Side-chain changes in an antibody Fv modelled against a Thermaceae PqqD family protein

The site on this PqqD family protein from Thermaceae poses a mixed chemical problem. Nonpolar side chains on its strands and helices lie among acidic, basic and amide groups, so a binder must cover greasy surface without stranding polar atoms. All structures and binding effects described here are computed, and none is measured.

Target sequence: MYRAAKGLIETDLGEEMVLLNPLNSQMYSLNRTGRIVWQNLADPRRAEQELTRSYGLAPGQAEADIQRVLEQLLSRNLIEDV

Starting antibody: VH: QVQLQESGPGLVKPSETLSLTCTVSGGSRAFDYALWGWIRQPPGKGLEWIGSILETPFSFYNPSLKSRVTISVDTSKNQFSLKMNSMTAADTAVYYCARERAVKNLDFIGEVSFLVAYWGQGTLVTVSS VL: QSALTQPPSVSGAPGQRVAISCTGSSALIGADNSIHWYQQLPRTAPKLLIYGNDDRPSGVPDRFSGSQSGTSASLVITGLQPEDEADYFCQSFQRKTNHLVFGTGTKVTVL

Predicted starting complex, target first:
């Protein structure tokens, strides 16, 4: 179970999203898949449903992408394991 | 295609404030992440970044100019502006407005690097009495 | 001010190869900082030529190529044409400060 790290500035560009960490001035871009996962951090099954619907994916394929996005967010301290 | 056009006075007296506006037209869309920037070029010399603005209050300025520069954005008018106080002859230059864009990465998430995607035509500002 | 250093000028005859270096500290060029290149034709605004070290925007001829190794980047023009006579600038983005840094510029002369 994950939540966004505190204090991030989010700029939603529709298909993409940019996150700014004001403590270290780092900026990150999230592609469309990354944005969908980010917006559904509290409910990974909702992220899976949204990805499947948006891309017409097989269920196992969306799950793998979600896991990779979460790993990338964790490695950058953008989300917290609660 | 996105077009940028600088407007403002071409002549400024020493010690006065330069005020320039950039009007954005064409295919500017919400799908691209952007910073709005100002860059200047003294005649016959190189390019100097003045500053960029993401959203107020998140702006970034060249440290050598920071004390006298303010950049603001008005997204409702597709405009952004530059104010530079205490102008001197050394500030004589062509001033370009710019749309900066993040380099897209090949992964779901990436650290951004910005480039200047679109430049205005430039406006010469001369500082003279 | 931090600088990306370029040679002031290079020259070549039509059809020849020219290379433009861009060098700086590890804070400006390296694994964390890709280099972008701009062409400025006489009396015009700069235009994006190469980005992300080696990518070409649509419409840029393939005779323009870029590379980066260590704290150095290079722009290469092969098959030099008269219309390539221009000023060329490299640019870095410092992620820790979100600053744009331009190189000193190189004038390319076609003989």
């Amino acid at each position: 179970m994950y939540r966004a790290a505190k204090g991030l500035i989010e700029t939603d560009l529709g298909e993409e999203m940019v996150l700014l960490n004001p403590l270290n001035s780092q900026m990150y871009s999230l592609n469309r898949t990354g944005r969908i996962v980010w917006q559904n951090l509290a409910d990974p099954r909702r992220a899976e449903q949204e990805l499947t619907r948006s891309y017409g994916l097989a269920p196992g394929q969306a799950e793998a992408d979600i896991q990779r996005v979460l790993e990338q967010l964790l490695s950058r301290n953008l989300i917290e394991d609660v | 295609q996105v077009q940028l056009q600088e407007s403002g006075p071409g002549l400024v007296k020493p010690s006065e404030t330069l005020s320039l506006t950039c009007t954005v037209s064409g295919g500017s869309r919400a799908f691209d992440y952007a910073l709005w920037g100002w860059i200047r070029q003294p005649p016959g010399k190189g390019l100097e970044w003045i500053g960029s603005i993401l959203e107020t209050p998140f702006s970034f300025y060249n440290p050598s100019l920071k004390s006298r520069v303010t950049i603001s954005v008005d997204t409702s008018k597709n405009q952004f502006s530059l104010k530079m106080n205490s102008m001197t002859a050394a500030d004589t230059a062509v001033y370009y407005c710019a749309r900066e864009r993040a380099v897209k990465n090949l992964d779901f998430i990436g650290e951004v690097s910005f480039l200047v995607a679109y430049w205005g035509q430039g406006t010469l500002v001369t500082v003279s009495s | 001010q931090s600088a990306l250093t370029q040679p002031p000028s290079v020259s070549g005859a039509p059809g020849q190869r020219v290379a433009i270096s861009c060098t700086g500290s590890s804070a400006l060029i390296g694994a964390d900082n890709s280099i972008h290149w701009y062409q400025q034709l006489p009396r015009t605004a700069p235009k994006l030529l190469i980005y992300g070290n080696d990518d070409r925007p649509s419409g840029v001829p393939d005779r323009f190529s870029g590379s980066q190794s260590g704290t150095s980047a290079s722009l290469v023009i092969t098959g030099l044409q008269p219309e390539d006579e221009a000023d060329y600038f490299c640019q870095s983005f410092q992620r820790k400060t979100n600053h744009l840094v331009f190189g000193t510029g190189t004038k390319v002369t076609v003989l």

Numbering is sequential along each chain and follows no antibody scheme. Each variant is compared with the parent, the best design up to that point.

(1) The variant with heavy-chain aspartate 107 to alanine and valine 112 to aspartate, both in CDR-H3, is predicted to lose much affinity. Ala107 gives up a hydrogen bond to target Gln72. Asp112 bonds to target Ser29 but loses valine's backbone pairing with Met27 and its packing on Met27, Tyr28 and Ser29. A carboxylate probably suits this strand surface poorly.

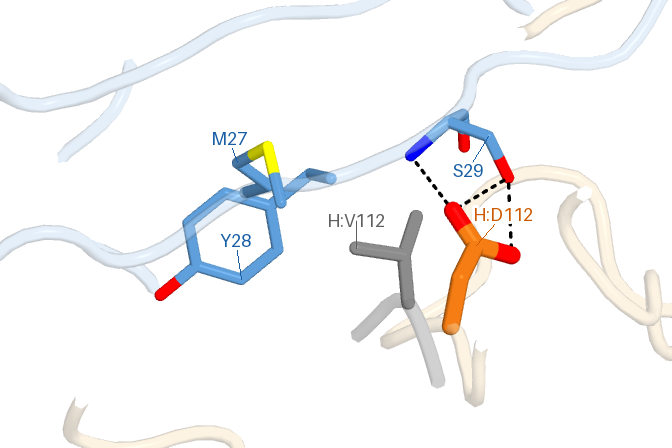
Heavy-chain valine 112 to aspartate beside target Met27, Tyr28 and Ser29, with the old side chain gray, the new one orange and target residues blue. Only one of the repeated predictions is pictured each time, with dashes for its possible hydrogen bonds; some don't hold up in repeat predictions, and the text doesn't count them.

(2) Given heavy-chain alanine 30 to leucine and aspartate 32 to glycine, the antibody is expected to bind about as well as the parent. Both CDR-H1 residues originally only graze target Leu13. Leu30 makes no lasting contact and Gly32 merely brushes target Thr11 and Asp12, suggesting that both positions are peripheral.

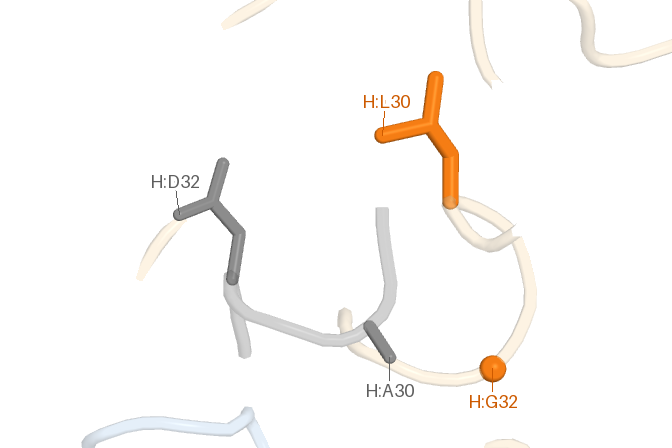
Heavy-chain alanine 30 to leucine and aspartate 32 to glycine, with the old binder overlaid on the new pose and no target residue near enough to draw.

(3) Heavy-chain leucine 35 to isoleucine and asparagine 105 to proline are modelled together and appear to enhance binding. In CDR-H1, Ile35 packs against target Leu13, where leucine had no stable contact. Pro105 trades a hydrogen bond to target Ser29 for packing on Ser29 and Asn31, and may stiffen CDR-H3. Heavy-chain Val112 loses its backbone pairing, yet this variant becomes the parent.

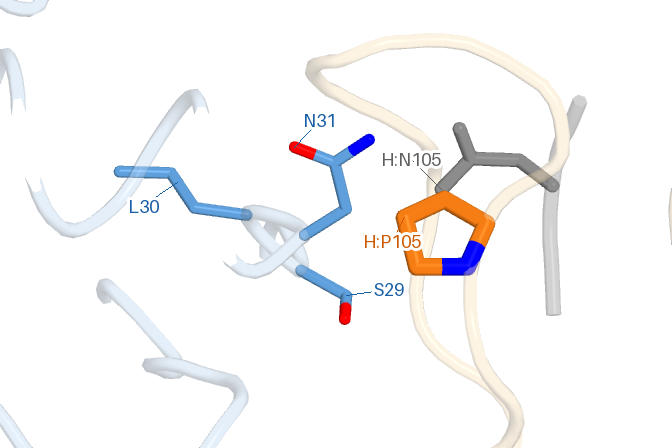
Heavy-chain asparagine 105 to proline beside target Ser29, Leu30 and Asn31.

(4) For heavy-chain tyrosine 33 to arginine with leucine 115 to tyrosine, the computed outcome is flat. Tyr33 lies against target Asp12, Leu13 and Gly14. Arginine instead forms a salt bridge with Asp12 but approaches target Arg35, so attraction and repulsion may cancel. Position 115 has no steady contact either way.

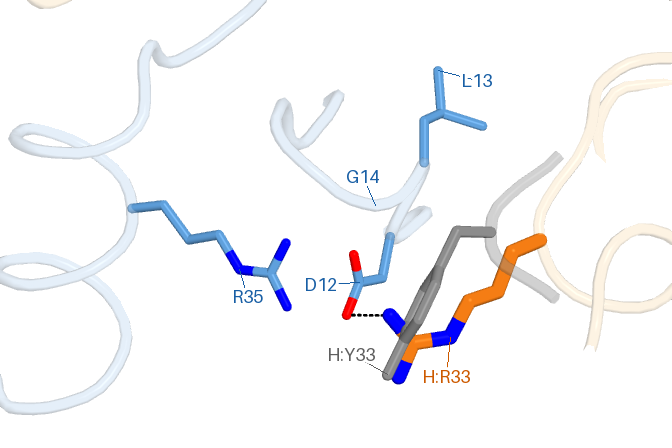
Heavy-chain tyrosine 33 to arginine beside target Asp12, Leu13, Gly14 and Arg35.

(5) The variant with heavy-chain alanine 34 to valine and isoleucine 109 to threonine loses predicted affinity. Position 34 still only skims target Leu13. Ile109, in CDR-H3, packs against target Tyr28, Leu30, Gln72, Leu73 and Arg76, whereas threonine packs only on Leu30. Its added hydrogen bonds to Gln72 and Arg76 apparently cannot repay the lost nonpolar contact.

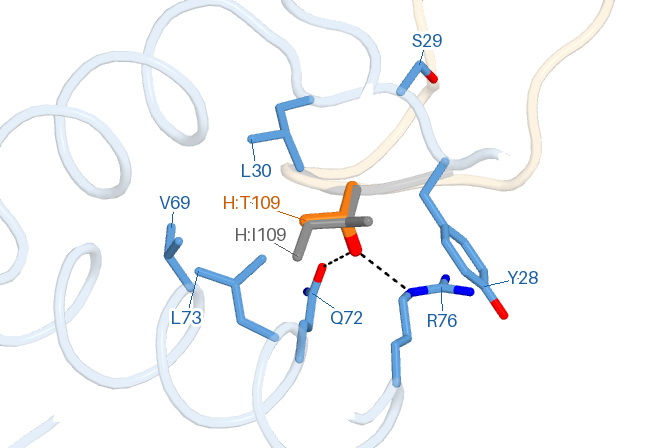
Heavy-chain isoleucine 109 to threonine among target Tyr28, Leu30, Gln72, Leu73 and Arg76.

(6) With heavy-chain phenylalanine 108 to leucine and light-chain phenylalanine 93 to leucine, the antibody is predicted to bind far worse. Leu108 keeps the backbone bond to target Asn31 and the packing on Thr33, Asp65, Arg68 and Val69, but not on Gln72. Heavy-chain Ile109 also loses contacts, and light-chain Leu93 leaves target Met27. Either missing ring could contribute.

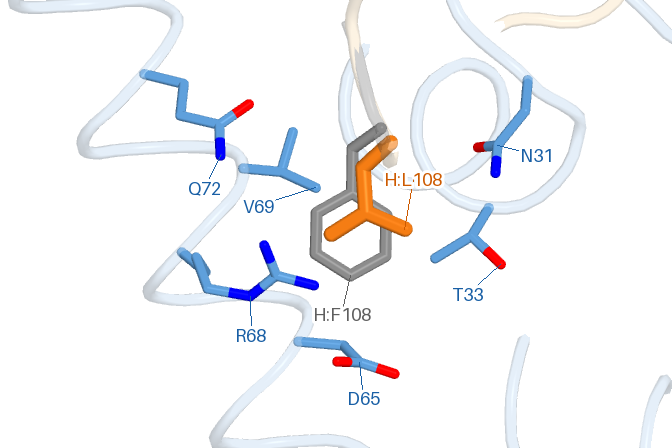
Heavy-chain phenylalanine 108 to leucine among target Asn31, Thr33, Asp65, Arg68, Val69 and Gln72.

(7) Modelling heavy-chain threonine 56 to methionine with light-chain asparagine 98 to tryptophan suggests impaired binding. Heavy-chain position 56 makes no stable contact in either form. In CDR-L3, Trp98 still packs on target Met27 but loses asparagine's hydrogen bond to the Ser25 backbone, a plausible cost. Heavy-chain Phe60 also leaves target Leu20.

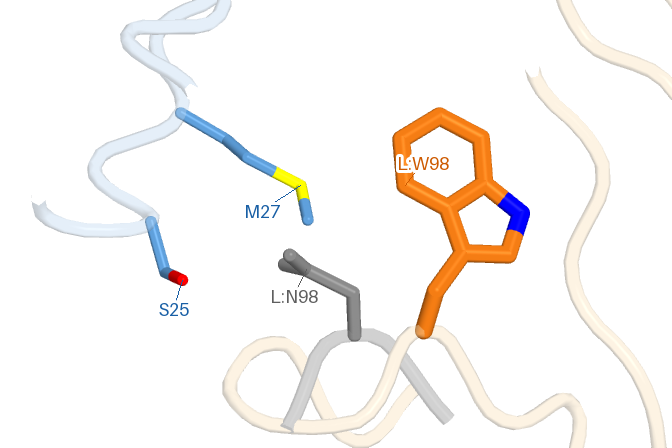
Light-chain asparagine 98 to tryptophan beside target Ser25 and Met27.

(8) Heavy-chain phenylalanine 58 to leucine with valine 103 to isoleucine gives a neutral computed outcome. In CDR-H2, Leu58 retains target Leu20 but loses Ile9 and Pro22, which suggests that those contacts matter little. Position 103 only grazes target Ser29, before and after.

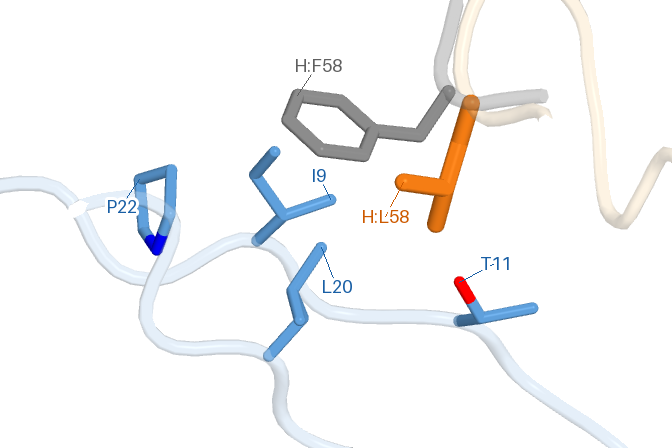
Heavy-chain phenylalanine 58 to leucine near target Ile9, Thr11, Leu20 and Pro22.

(9) The variant with heavy-chain isoleucine 109 to alanine and glutamate 111 to proline is predicted to lose affinity. Alanine keeps the backbone hydrogen bond to target Gln72 but none of isoleucine's packing, while position 111 remains marginal. As with threonine, a smaller side chain at 109 probably leaves the patch around target Leu30 and Leu73 underfilled.

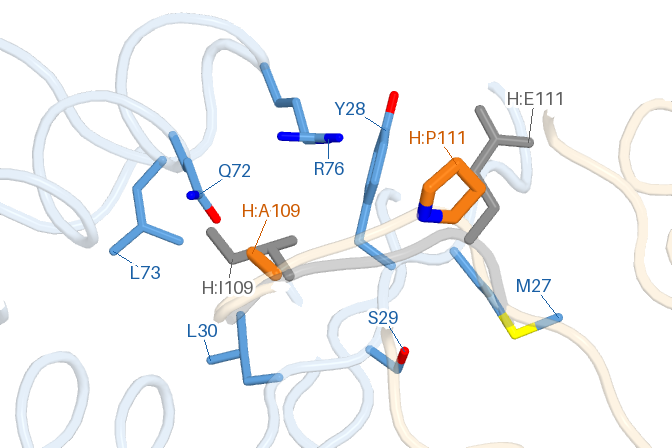
Heavy-chain isoleucine 109 to alanine and glutamate 111 to proline near target Tyr28, Leu30, Gln72, Leu73 and Arg76.

(10) Given heavy-chain lysine 104 to proline and glutamate 111 to lysine, the antibody is predicted to bind better. The contacts do not explain this: position 104 only brushes target Glu16 in either form, and 111 shifts from grazing Met27 to grazing Ser29. A second proline may help preorganize CDR-H3. This variant becomes the parent.

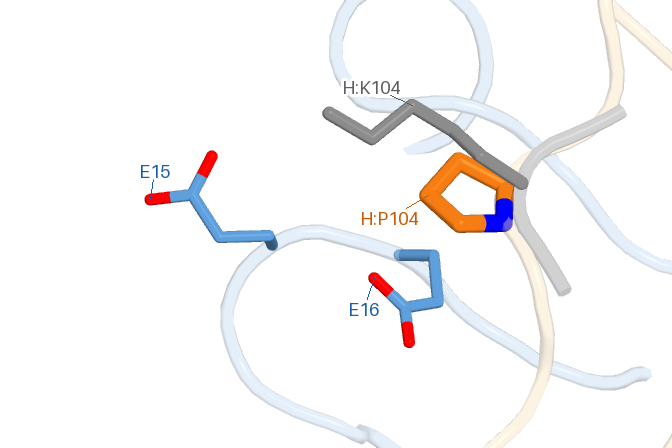
Heavy-chain lysine 104 to proline near target Glu15 and Glu16.

(11) Heavy-chain leucine 106 to valine and phenylalanine 108 to methionine, modelled together, appear to impair binding severely. Position 106 stays in slight contact with target Asn31. Met108 adds packing on Asn31 but, like leucine, misses Gln72. Heavy-chain Asp107 also loses its bond to Gln72, and Ile109 its contact with target Leu73. The flat ring may help seat its neighbours.

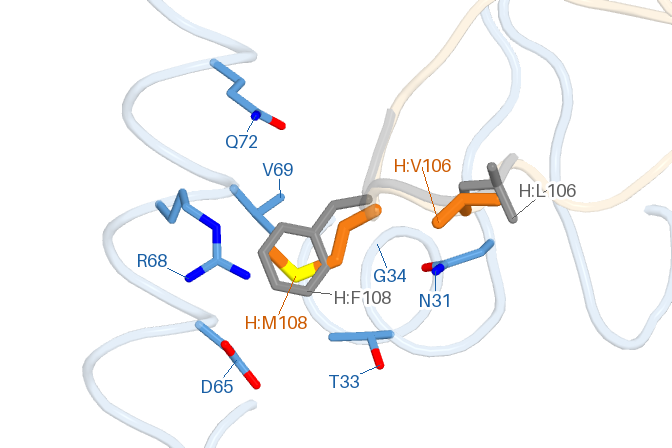
Heavy-chain phenylalanine 108 to methionine and leucine 106 to valine near target Asn31, Thr33, Asp65, Arg68, Val69 and Gln72.

(12) For heavy-chain alanine 102 to valine with glycine 110 to alanine, the computed outcome is positive. Val102 packs against target Leu13, Glu16 and Ser29, which alanine only skimmed. Ala110 preserves the backbone pairing with Ser29 and may restrain the loop. Either could supply the gain, and both pass into the new parent.

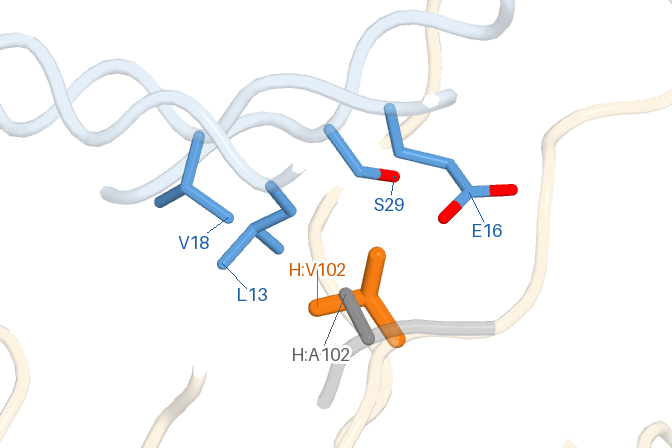
Heavy-chain alanine 102 to valine among target Leu13, Glu16, Val18 and Ser29.

(13) The variant with heavy-chain aspartate 107 to serine and phenylalanine 108 to arginine suffers a large predicted loss of affinity. Ser107 bonds through its backbone to target Asn31 but forfeits aspartate's salt bridge with Arg68 and hydrogen bond to Gln72. Arg108 pairs with target Asp65 yet no longer packs on Arg68 or Gln72. One new ion pair seems a poor exchange.

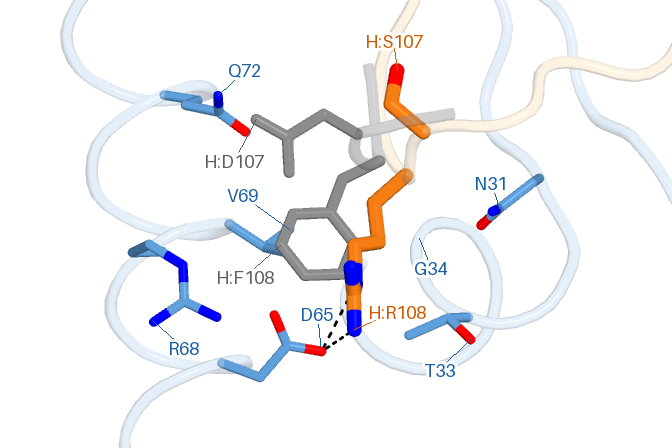
Heavy-chain aspartate 107 to serine and phenylalanine 108 to arginine near target Asn31, Asp65, Arg68, Val69 and Gln72.

(14) With heavy-chain proline 104 to glutamate and valine 112 to leucine, the antibody is expected to bind much worse. Glu104 puts a negative charge beside target Glu16, whose salt bridge with heavy-chain Arg101 disappears. Leu112 keeps valine's Met27 contacts and adds target Val18 and Ser29. Repulsion and the lost proline are plausible causes, although leucine may also fit poorly.

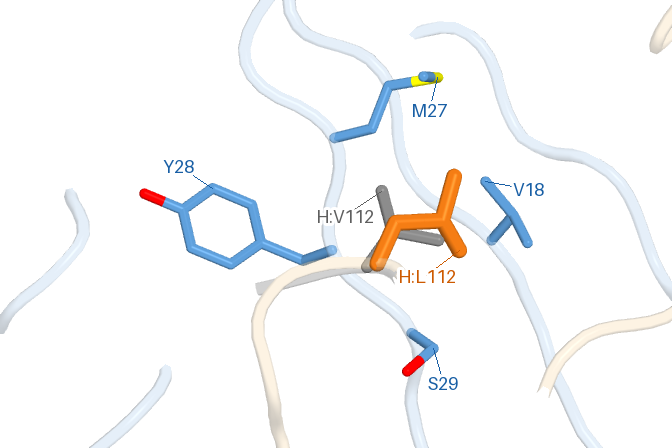
Heavy-chain valine 112 to leucine beside target Val18, Met27, Tyr28 and Ser29.

(15) Modelled here are heavy-chain alanine 34 to serine and proline 104 to leucine, which appear to weaken binding. Position 34 still just touches target Leu13. Leu104 packs on target Glu16 as proline does, but the heavy-chain Arg101 salt bridge is again lost. This fits a role for proline in shaping the loop.

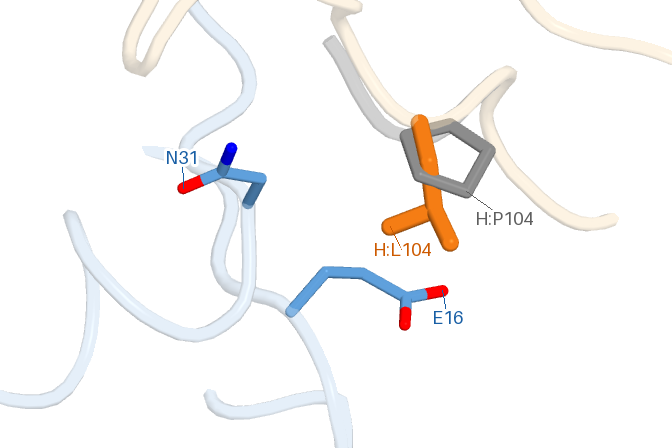
Heavy-chain proline 104 to leucine beside target Glu16 and Asn31.

(16) Heavy-chain tyrosine 33 to lysine with glutamate 55 to proline is computed to be neutral for binding. Lys33 forms a salt bridge with target Asp12 and keeps Leu13 but loses Gly14. In CDR-H2, Pro55 packs on target Thr11 and Leu13, where glutamate only brushed Glu10 and Thr11. These added contacts bring no evident net benefit.

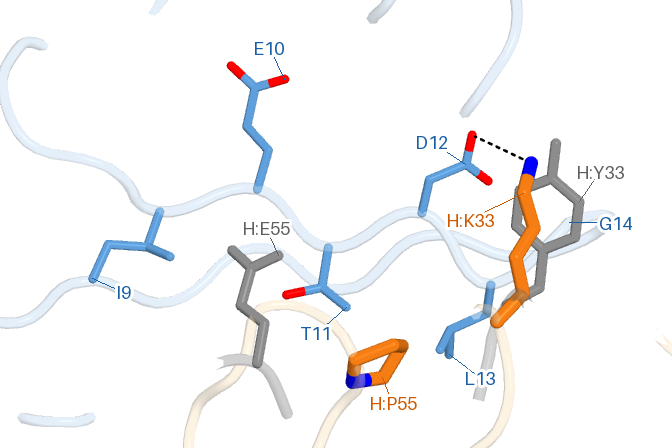
Heavy-chain tyrosine 33 to lysine and glutamate 55 to proline along target Ile9 to Gly14.

(17) The variant with heavy-chain tyrosine 33 to alanine and phenylalanine 58 to tyrosine roughly keeps its predicted affinity. Ala33 retains only target Leu13, and Tyr58 holds Leu20 while losing Ile9. The ring at 33 therefore seems dispensable.

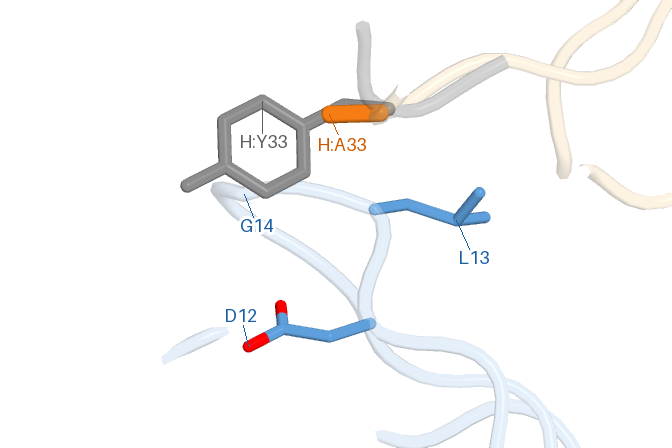
Heavy-chain tyrosine 33 to alanine beside target Asp12, Leu13 and Gly14.

(18) Given heavy-chain tyrosine 33 to tryptophan and glutamate 55 to lysine, the antibody is expected to bind much as before. Trp33 covers target Leu13 and Gly14 but not Asp12, and Lys55 gains a hydrogen bond to the Glu10 backbone. This edge of the site appears tolerant of both size and charge.

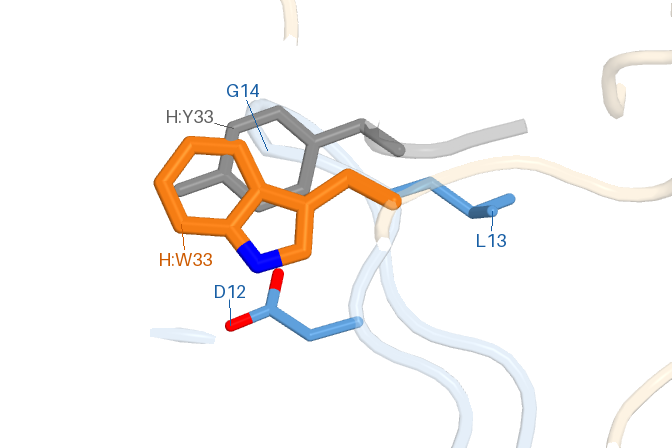
Heavy-chain tyrosine 33 to tryptophan beside target Asp12, Leu13 and Gly14.

The best design is variant 12, which is predicted to bind far better than the starting antibody and has a confidently modelled interface. It carries heavy-chain Ile35, Val102, Pro104, Pro105, Ala110 and Lys111 from variants 3, 10 and 12. Because the changes came in pairs, their individual contributions remain unresolved.

Final antibody: VH: QVQLQESGPGLVKPSETLSLTCTVSGGSRAFDYAIWGWIRQPPGKGLEWIGSILETPFSFYNPSLKSRVTISVDTSKNQFSLKMNSMTAADTAVYYCARERVVPPLDFIAKVSFLVAYWGQGTLVTVSS VL: QSALTQPPSVSGAPGQRVAISCTGSSALIGADNSIHWYQQLPRTAPKLLIYGNDDRPSGVPDRFSGSQSGTSASLVITGLQPEDEADYFCQSFQRKTNHLVFGTGTKVTVL

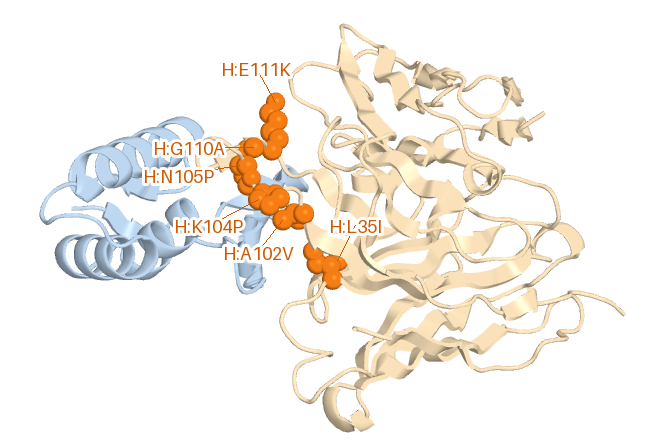
The final complex, with the target pale blue, the antibody pale orange and side chains that differ from the start as orange spheres.

For this target, the predictions favor an interface carried by CDR-H3, with backbone bonds from heavy-chain 108, 110 and 112 to target Asn31, Ser29 and Met27. They favor phenylalanine at heavy-chain 108 against the target helices, a bulky aliphatic isoleucine at 109 on Leu30 and Leu73, aspartate at 107 facing Arg68 and Gln72, and valine at 112 on Met27. Prolines at heavy-chain 104 and 105 and branched nonpolar side chains at 35 and 102, covering target Leu13, accompany the gains. Light-chain Asn98, bonded to the target Ser25 backbone, and Phe93 appear worth keeping.

The predictions argue against a non-aromatic residue at heavy-chain 108, a small or polar one at 109, and an acid at 104 or 112. Heavy-chain 30, 32, 33, 55 and 58 accept the replacements tried with little predicted effect, even where new salt bridges form with target Asp12.